# Substitutions in an antibody Fv against rat CEACAM3

The target was the Ig-like V-type domain of rat cell adhesion molecule CEACAM3.

Target sequence: LLTIDPVPRHAAKGESVLLQVRNLPEDLRMFIWFKSVYTSQIFKIAEYSRAINYVFRGPAHSGRETVYTNGSLLLQDATEKDTGLYTLQIIYRNFKIETAHVQVSVHT

Starting Fv, with the heavy chain (HC) and light chain (LC) each numbered sequentially: VH: QVQLVQSGAEVKKPGASVKVSCKAFGYTFNEYTIHWVRQAPGQGLEWVGWILPPKGLTNYAQKFQGRVTMTRDTSISTAYMELSRLRSDDTAVYYCARNDLLYEASDIWGQGTMVTVSS VL: DIQMTQSPSSVSASVGDRVTIACRASESVGDDLNWYQQRPGKAPQLLIYAADYLASGVPSRFSGSGSGTDFTLTINSLQPEDFATYYCQQSDKGPYTFGGGTKLEIK

Co-folded model of the target and the binder:
């Protein structure tokens, strides 16, 4: 059962936030992180390809994100601009799509 | 229009090297791998390898390891394949193809470059 | 390396016929099996990806099936433009090997 938990749930400015993924499916083709509930290309932070084991940066990548092969996303030096909903989209080998959302909250 | 345009035909002697170019048009070059596939006259398709443009990462079929070098110039959206120490059984048409990372299939192919190796 | 075996190596057929081409992998490739069409003197063109998905612009008379090691390309109601050579390719793991091809000829 896929879950995503922000660590910490409420971050101060300058802290790192880990969007911790548990139970990432082994039968995925790709996963994609978006800085939005919407999965439009302009919100893409990064995408991972299983076939070449590589993480591509997207247009919304700030340079402060690290994506791990277990699906987790680390955001360093968080600011108030980072507050919002983030979406992990998983594309399975059979092309079915699963999405999950997580809130990032950053305080002054 | 999305397309791949390859350099012209080459005639080489055994022991020489050849470098084939593949220029991409109409799409974001860095978002796809480029695969190289060859076809000897009257024969089937043979996978040579791929290159990932943003980092220049490559993967080669074992048969070509040590003789093939794939490179790219992202500023002109061009991939290259160089094959060294040519021999007559390297005579083939060499194709480049864009490979979709989601579908893992080559959806756009260059026109092919004939390389003839004759003694 | 995963070996890809196609059968038959050639087939003669008439316009309107139904043609089936087989492809067998030496080990499981899951659904990661592509089909390409190559007309004489032309570059290959993608027909089918992931065993049974039609590539953009491919007529519905083409279909793919199979999983694991055994795969089939079917052409229903053969058209004149379908006389070409067909290749399967596994894309599960490198090297991304092709089958030997099946030449479809007009009877």
């Amino acid at each position: 059962l896929l879950t995503i938990d922000p660590v910490p749930r409420h971050a101060a400015k300058g802290e790192s936030v880990l969007l911790q993924v548990r139970n990432l499916p082994e039968d995925l083709r790709m996963f994609i992180w978006f800085k939005s509930v919407y999965t439009s290309q302009i919100f893409k932070i990064a995408e991972y390809s299983r076939a070449i084991n590589y993480v591509f940066r997207g247009p919304a990548h700030s340079g402060r994100e690290t994506v791990y092969t277990n699906g987790s996303l680390l955001l360093q030096d968080a600011t108030e601009k980072d507050t919002g909903l983030y979406t992990l989209q998983i594309i399975y080998r059979n092309f079915k799509i699963e999405t999950a959302h997580v809130q990032v909250s950053v305080h002054t | 229009q999305v397309q791949l345009v390859q350099s012209g035909a080459e005639v080489k002697k055994p022991g020489a090297s050849v470098k084939v170019s593949c220029k991409a048009f109409g799409y974001t070059f860095n978002e796809y791998t480029i695969h190289w596939v060859r076809q000897a006259p009257g024969q089937g398709l043979e996978w040579v390898g791929w290159i990932l443009p943003p980092k220049g990462l490559t993967n080669y079929a074992q048969k070509f390891q040590g003789r093939v070098t794939m490179t790219r110039d992202t500023s002109i959206s061009t991939a290259y394949m160089e094959l060294s120490r040519l021999r007559s059984d390297d005579t083939a048409v060499y194709y480049c193809a864009r490979n979709d990372l989601l579908y893992e299939a080559s959806d756009i192919w260059g026109q092919g470059t004939m390389v003839t190796v004759s003694s | 390396d995963i070996q890809m075996t196609q059968s038959p190596s050639s087939v003669s057929a008439s316009v309107g016929d139904r043609v089936t081409i087989a492809c067998r992998a030496s080990e499981s490739v899951g659904d990661d099996l592509n089909w390409y069409q190559q007309r004489p003197g032309k570059a290959p063109q993608l027909l089918i990806y992931a065993a049974d998905y039609l590539a953009s612009g491919v007529p519905s008379r083409f279909s793919g099936s199979g999983s694991g090691t055994d795969f089939t390309l079917t052409i229903n109601s053969l058209q004149p433009e379908d006389f070409a050579t067909y290749y399967c390719q596994q894309s599960d793991k490198g090297p991304y090997t092709f089958g030997g091809g099946t030449k479809l000829e007009i009877k």

Every structure and binding outcome described here came from computation rather than measurement.

Design 1. HC p.Asn30Glu, in CDR-H1, left predicted binding about the same. The asparagine only grazed target Phe56, and the longer, negatively charged glutamate did no more. The position seemed too peripheral for the difference to matter, and the starting Fv remained the incumbent, the best design so far.

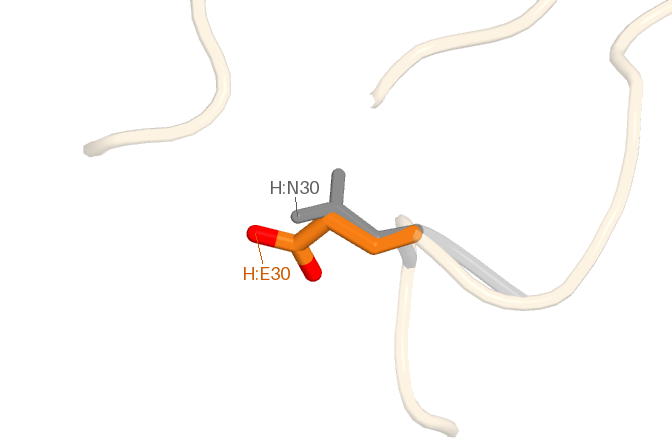
HC p.Asn30Glu, with the old side chain in gray and the new one in orange; target residues, blue in these close-ups, are too distant to appear here. In every panel, a dashed line is a polar contact in that particular model; some don't hold up in repeat predictions, and the text doesn't count them.

Design 2. With LC p.Gly30Lys, in CDR-L1, predicted binding was stronger. Like the glycine, the lysine made only marginal contact with target Arg93, but that arginine switched its salt bridge from LC Asp92 to LC Asp31. Since lysine has no charge attraction to arginine, the benefit may have been indirect, perhaps a change in the loop once the flexible glycine was gone. This design became the incumbent.

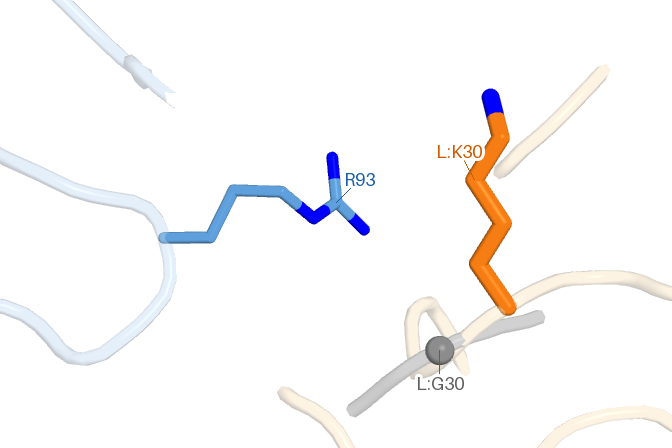
LC p.Gly30Lys, shown with target Arg93.

Design 3. LC p.Asp31Asn, at the next position in CDR-L1, was favored by the calculation. The aspartate had formed salt bridges with target Arg29 and Arg93, whereas the neutral amide hydrogen-bonded to Arg29 and to the backbone of Arg93. Nearby, LC Lys30 settled against target Arg93 and LC Asp92 regained its salt bridge, while HC Pro54 lost contact with target Phe56. Asparagine can donate hydrogen bonds as well as accept them, which may have suited a site offering both backbone and arginine partners. The substitution was kept.

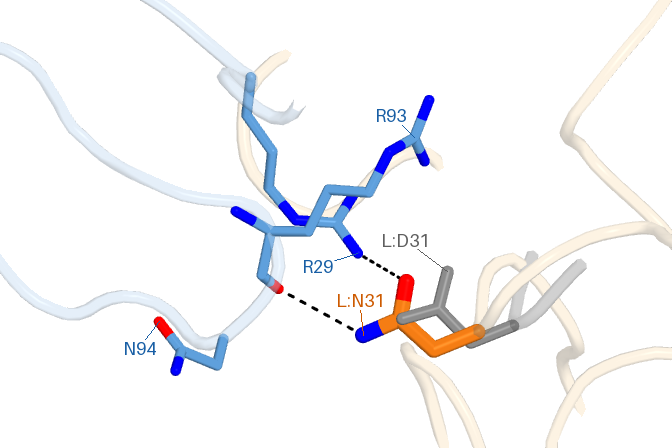
LC p.Asp31Asn, shown with target Arg29, Arg93 and Asn94.

Design 4. HC p.Glu104Arg, a charge reversal in CDR-H3, was predicted to boost binding. Both side chains rested against target Ala51, but the glutamate's salt bridge with target Arg29 gave way to two positive charges close together. LC Asn31 gained a hydrogen bond to target Arg93, and LC Asp92 lost its salt bridge there. The new hydrogen bond may have helped, but the contacts did not readily explain why an apparent repulsion came out ahead. HC Arg104 was carried forward.

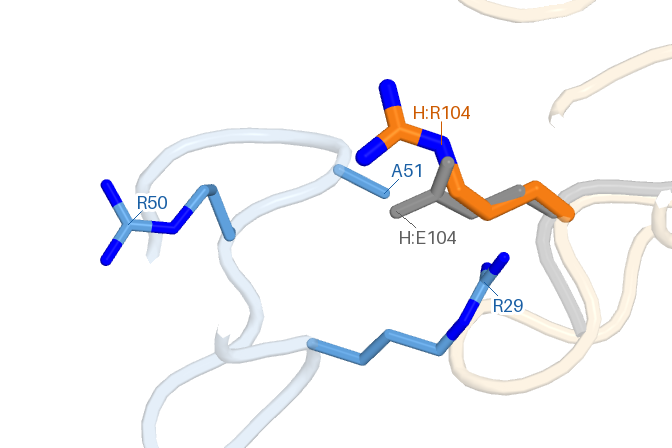
HC p.Glu104Arg, shown with target Arg29, Arg50 and Ala51.

Design 5. LC p.Asp52Ser, in CDR-L2, made no appreciable difference to predicted binding. Neither residue had a lasting contact with the target, so there was apparently little to gain or lose by removing the charge. The incumbent stood.

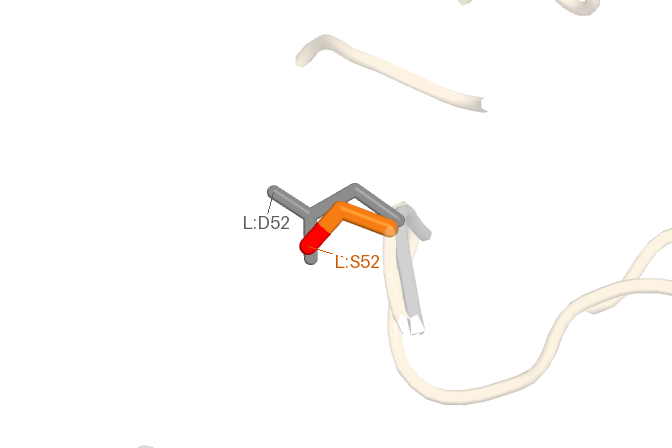
LC p.Asp52Ser, with no target residue near enough to be drawn.

Design 6. HC p.Asn99Phe/p.Tyr103Phe, in CDR-H3, together with LC p.Ala55Glu/p.Gly94Thr, in CDR-L2 and CDR-L3, gave stronger predicted binding. HC Phe103 lay against target Phe95 as the tyrosine had, so that contact did not need the hydroxyl. The other three positions made no persistent target contact before or after. The contacts left the gain unexplained, and no single substitution could be credited. All four passed into the new incumbent.

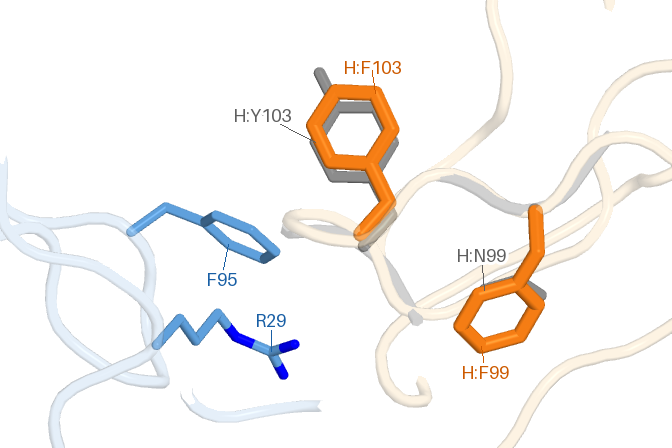
HC p.Asn99Phe/p.Tyr103Phe, shown with target Arg29 and Phe95.

Design 7. HC p.Leu102Phe, in CDR-H3, was predicted to diminish binding. The leucine had nestled against target Arg29, Met30, Ile91 and Phe95. Phenylalanine kept the three hydrophobic partners and the backbone hydrogen bond to Arg29, but no longer packed against that arginine. LC Asn31 also lost hydrogen bonds to target Arg29 and Arg93, although the LC Asp92 salt bridge returned. The larger, flat ring probably fitted this patch less well and disturbed the polar contacts beside it. Leucine was retained.

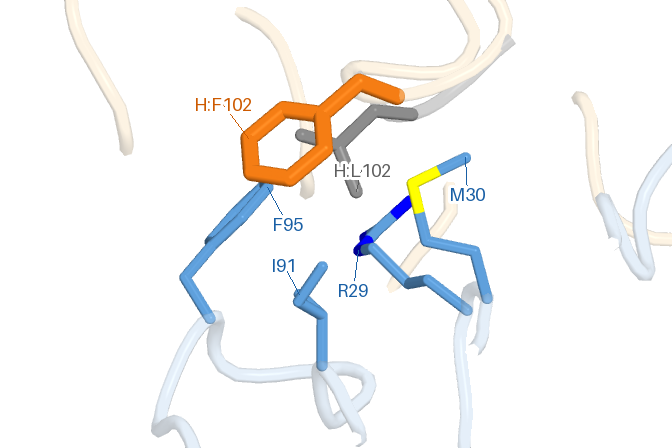
HC p.Leu102Phe, shown with target Arg29, Met30, Ile91 and Phe95.

Design 8. HC p.Glu31Phe/p.Thr33Asp/p.Leu52Trp with LC p.Tyr53Met was strongly disfavored by the calculation. No reliable bound structure emerged, leaving only the old contacts to interpret. In CDR-H1, HC Glu31 had brushed target Phe56 and HC Thr33 had rested on target Ile52. In CDR-H2, HC Leu52 had covered target Ile52, Tyr54 and Phe56, while LC Tyr53 in CDR-L2 had engaged target Phe95 and the Asn94 backbone. A charge and a bulky ring beside target Ile52 were plausible liabilities, but their effects could not be separated from the rest. The incumbent was unchanged.

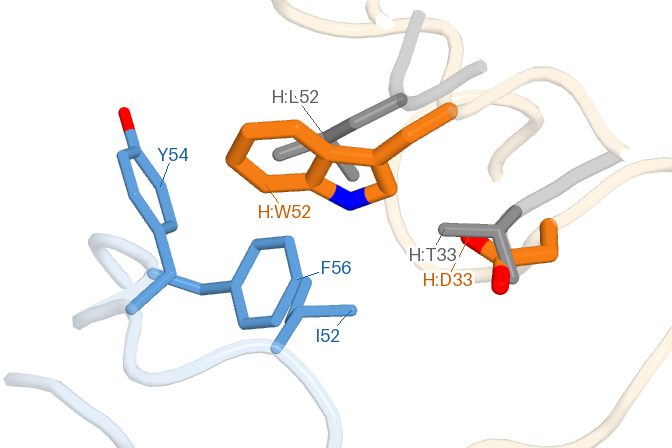
HC p.Thr33Asp/p.Leu52Trp, shown with target Ile52, Tyr54 and Phe56.

Design 9. For HC p.Asn30Asp/p.Glu31Ser/p.Leu52Asp with LC p.Asn31Ile, predicted binding was much weaker. HC Asp52 still met target Ile52 but lost the leucine's contacts with target Tyr54 and Phe56. LC Ile31 leaned on target Arg93 without any of the asparagine's hydrogen bonds, and LC Asp92 recovered its salt bridge. The two CDR-H1 substitutions involved only glancing contacts with target Phe56. Placing a charge against aromatic rings and a hydrocarbon among polar partners may both have been costly, and none of the four was kept.

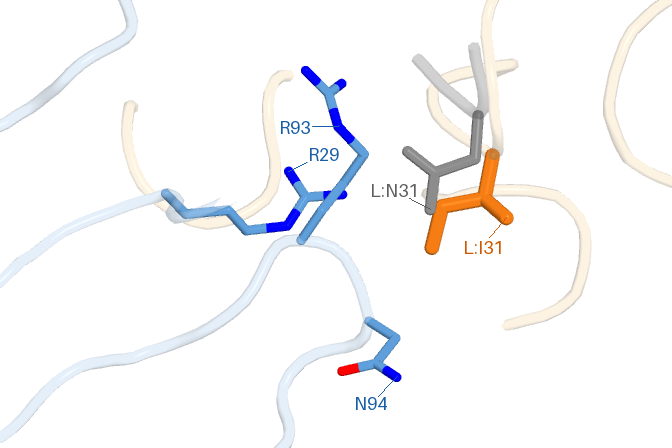
LC p.Asn31Ile, shown with target Arg29, Arg93 and Asn94.

Design 10. HC p.Trp50Arg, in CDR-H2, was roughly neutral in the calculation. Arginine preserved the tryptophan's contact with target Ile52 and added a hydrogen bond to the backbone of target Ala51, a residue that HC Leu101 now also touched. These additions may simply have offset the loss of the broad indole surface. The incumbent kept its tryptophan.

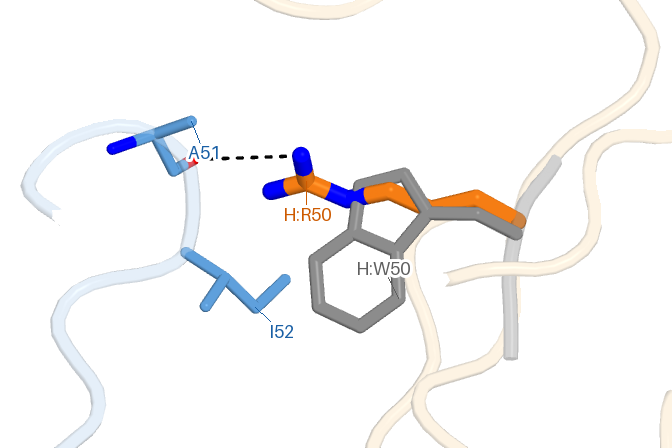
HC p.Trp50Arg, shown with target Ala51 and Ile52.

Design 11. HC p.Leu101Phe/p.Arg104His with LC p.Tyr53Asp/p.Asp92Lys was predicted to diminish binding sharply. In CDR-H3, HC Phe101 kept the leucine's contacts with target Ser49, Ile52 and Phe56. HC His104 packed against and hydrogen-bonded to target Arg29, while HC Leu102 lost its packing there. LC Asp53 stayed beside target Phe95 but lacked the hydrogen bond to the target Asn94 backbone, and LC Lys92 in CDR-L3 gave up a faint contact with target Arg93. A carboxylate against the Phe95 ring was one possible cause, though it was not tested alone. The design was set aside.

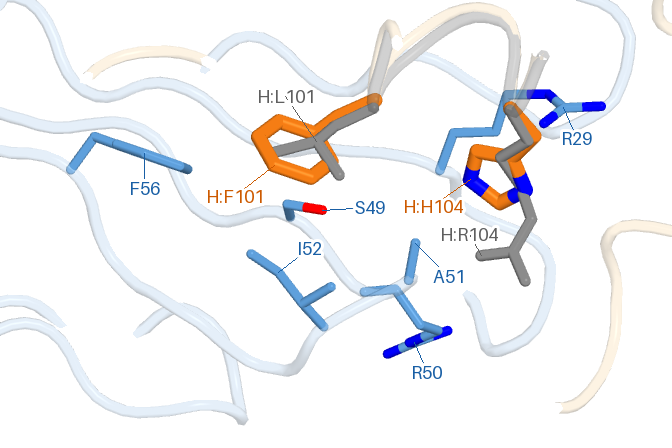
HC p.Leu101Phe/p.Arg104His, shown with target Arg29, Ser49, Arg50, Ala51, Ile52 and Phe56.

Design 12. LC p.Ala50Met, in CDR-L2, made predicted binding far weaker. Alanine had sat against target Phe95, and methionine reached target Arg29 as well, with the LC Asp92 salt bridge reappearing. However, LC Tyr49 lost target Phe95, LC Tyr53 lost its hydrogen bond to the target Asn94 backbone, and HC Leu102 lost target Ile91. The longer side chain probably acted as a wedge where a methyl group had allowed a close approach. Alanine stayed.

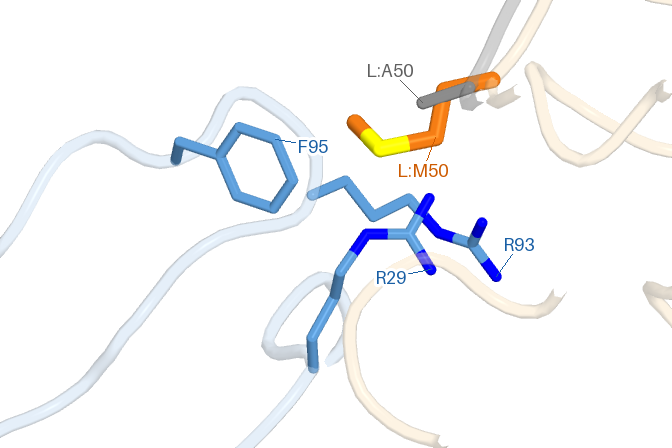
LC p.Ala50Met, shown with target Arg29, Arg93 and Phe95.

Design 13. HC p.Thr33Ser, in CDR-H1, was disfavored by the calculation. Threonine had pressed against target Ile52, whereas serine made no consistent target contact. The two differ by one methyl group, which suggested that this small nonpolar surface was useful against the isoleucine. The incumbent kept threonine.

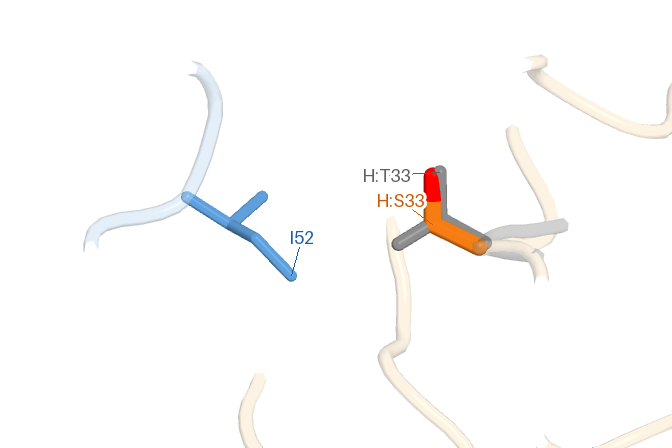
HC p.Thr33Ser, shown with target Ile52.

Design 14. With HC p.Asn30Trp/p.Leu101Thr/p.Leu102Val and LC p.Ala50Met, predicted binding was much weaker. The Fv could not be placed on the target with confidence. The two CDR-H3 leucines had spanned the site, HC Leu101 reaching target Ile52 and Phe56, and HC Leu102 reaching target Met30, Ile91 and Phe95. Shorter, beta-branched residues may have fallen short of those surfaces. LC p.Ala50Met had already been very costly alone, however, so the part played by the other three was unknown. Nothing was carried forward.

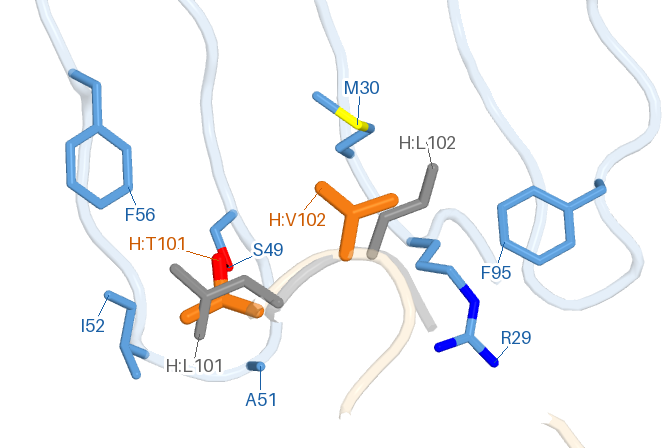
HC p.Leu101Thr/p.Leu102Val, shown with target Arg29, Met30, Ser49, Ala51, Ile52, Phe56 and Phe95.

Design 15. HC p.Trp50Val/p.Leu102Gln with LC p.Ala50Leu/p.Tyr53Thr was heavily disfavored by the calculation. The modelled complex was too uncertain to assign new contacts. HC Trp50 had covered target Ile52, and the other three original residues had all touched target Phe95. Adding polarity, adding bulk and removing a ring around that one phenylalanine may together have spoiled the fit. The incumbent held.

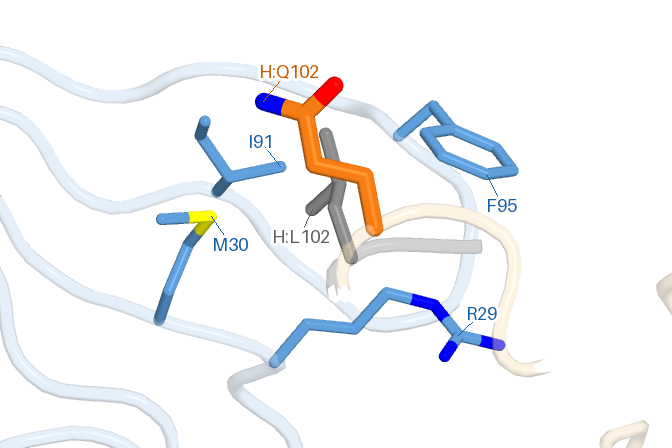
HC p.Leu102Gln, shown with target Arg29, Met30, Ile91 and Phe95.

Design 16. HC p.Phe103Arg, in CDR-H3, left predicted binding essentially unchanged. Phenylalanine had packed against target Phe95, while arginine only skimmed that residue and target Arg29. This particular ring contact therefore appeared dispensable, although the substitution offered no advantage and was not adopted.

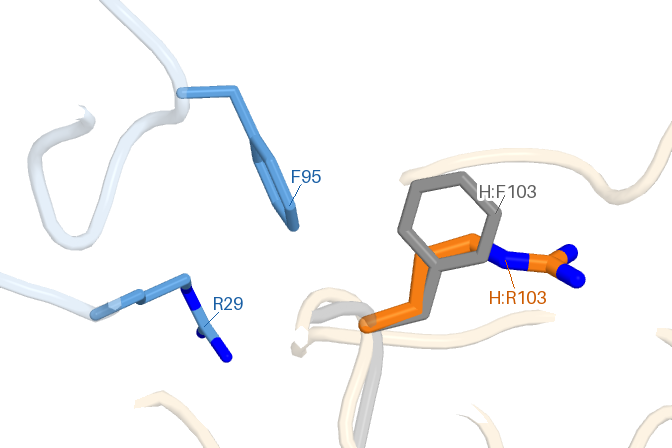
HC p.Phe103Arg, shown with target Arg29 and Phe95.

The best overall was design 6, whose predicted binding was far stronger than that of the starting Fv and whose interface was modelled with confidence. It carried HC p.Asn99Phe/p.Tyr103Phe/p.Glu104Arg and LC p.Gly30Lys/p.Asp31Asn/p.Ala55Glu/p.Gly94Thr.

Final Fv sequence: VH: QVQLVQSGAEVKKPGASVKVSCKAFGYTFNEYTIHWVRQAPGQGLEWVGWILPPKGLTNYAQKFQGRVTMTRDTSISTAYMELSRLRSDDTAVYYCARFDLLFRASDIWGQGTMVTVSS VL: DIQMTQSPSSVSASVGDRVTIACRASESVKNDLNWYQQRPGKAPQLLIYAADYLESGVPSRFSGSGSGTDFTLTINSLQPEDFATYYCQQSDKTPYTFGGGTKLEIK

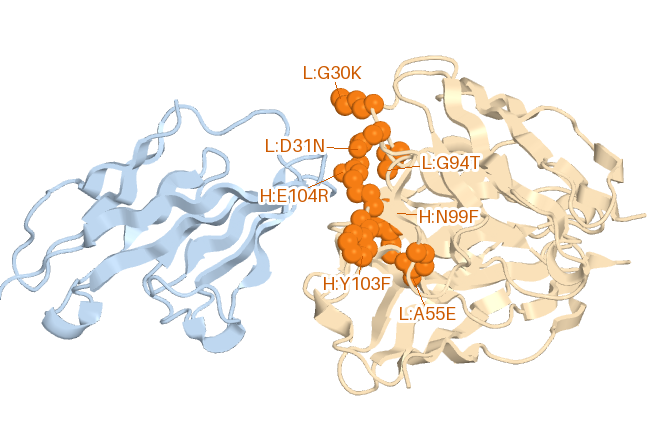
The whole final complex, with the target in pale blue, the Fv in pale orange and the side chains that differ from the start as orange spheres.

The predictions favored a binder that covered two hydrophobic patches and offered polar partners to the neighboring arginines. The patch of target Ile52, Tyr54 and Phe56 was met by HC Thr33, Trp50, Leu52, Lys55, Leu57 and Leu101. Nonpolar surface seemed to count here: threonine was preferred to serine at HC 33, and both combinations that replaced HC Leu52 fared badly. HC 50 accepted either tryptophan or arginine, each able to reach target Ile52.

At the patch of target Met30, Ile91 and Phe95, the predictions favored close steric fit, with leucine over phenylalanine at HC 102 and alanine over methionine at LC 50. LC Tyr49 and Tyr53 flanked target Phe95, the latter also hydrogen-bonding to the target Asn94 backbone, while HC 103 was more permissive.

Around target Arg29 and Arg93, LC Asp32 supplied salt bridges, but the calculation preferred a hydrogen-bonding asparagine at LC 31, lysine at LC 30 and arginine at HC 104, so opposite charge alone was a poor guide. The predictions argued against extra bulk at LC 50 or HC 102, against trimming HC Thr33 and, less certainly because these came only in combinations, against acidic residues facing either hydrophobic patch.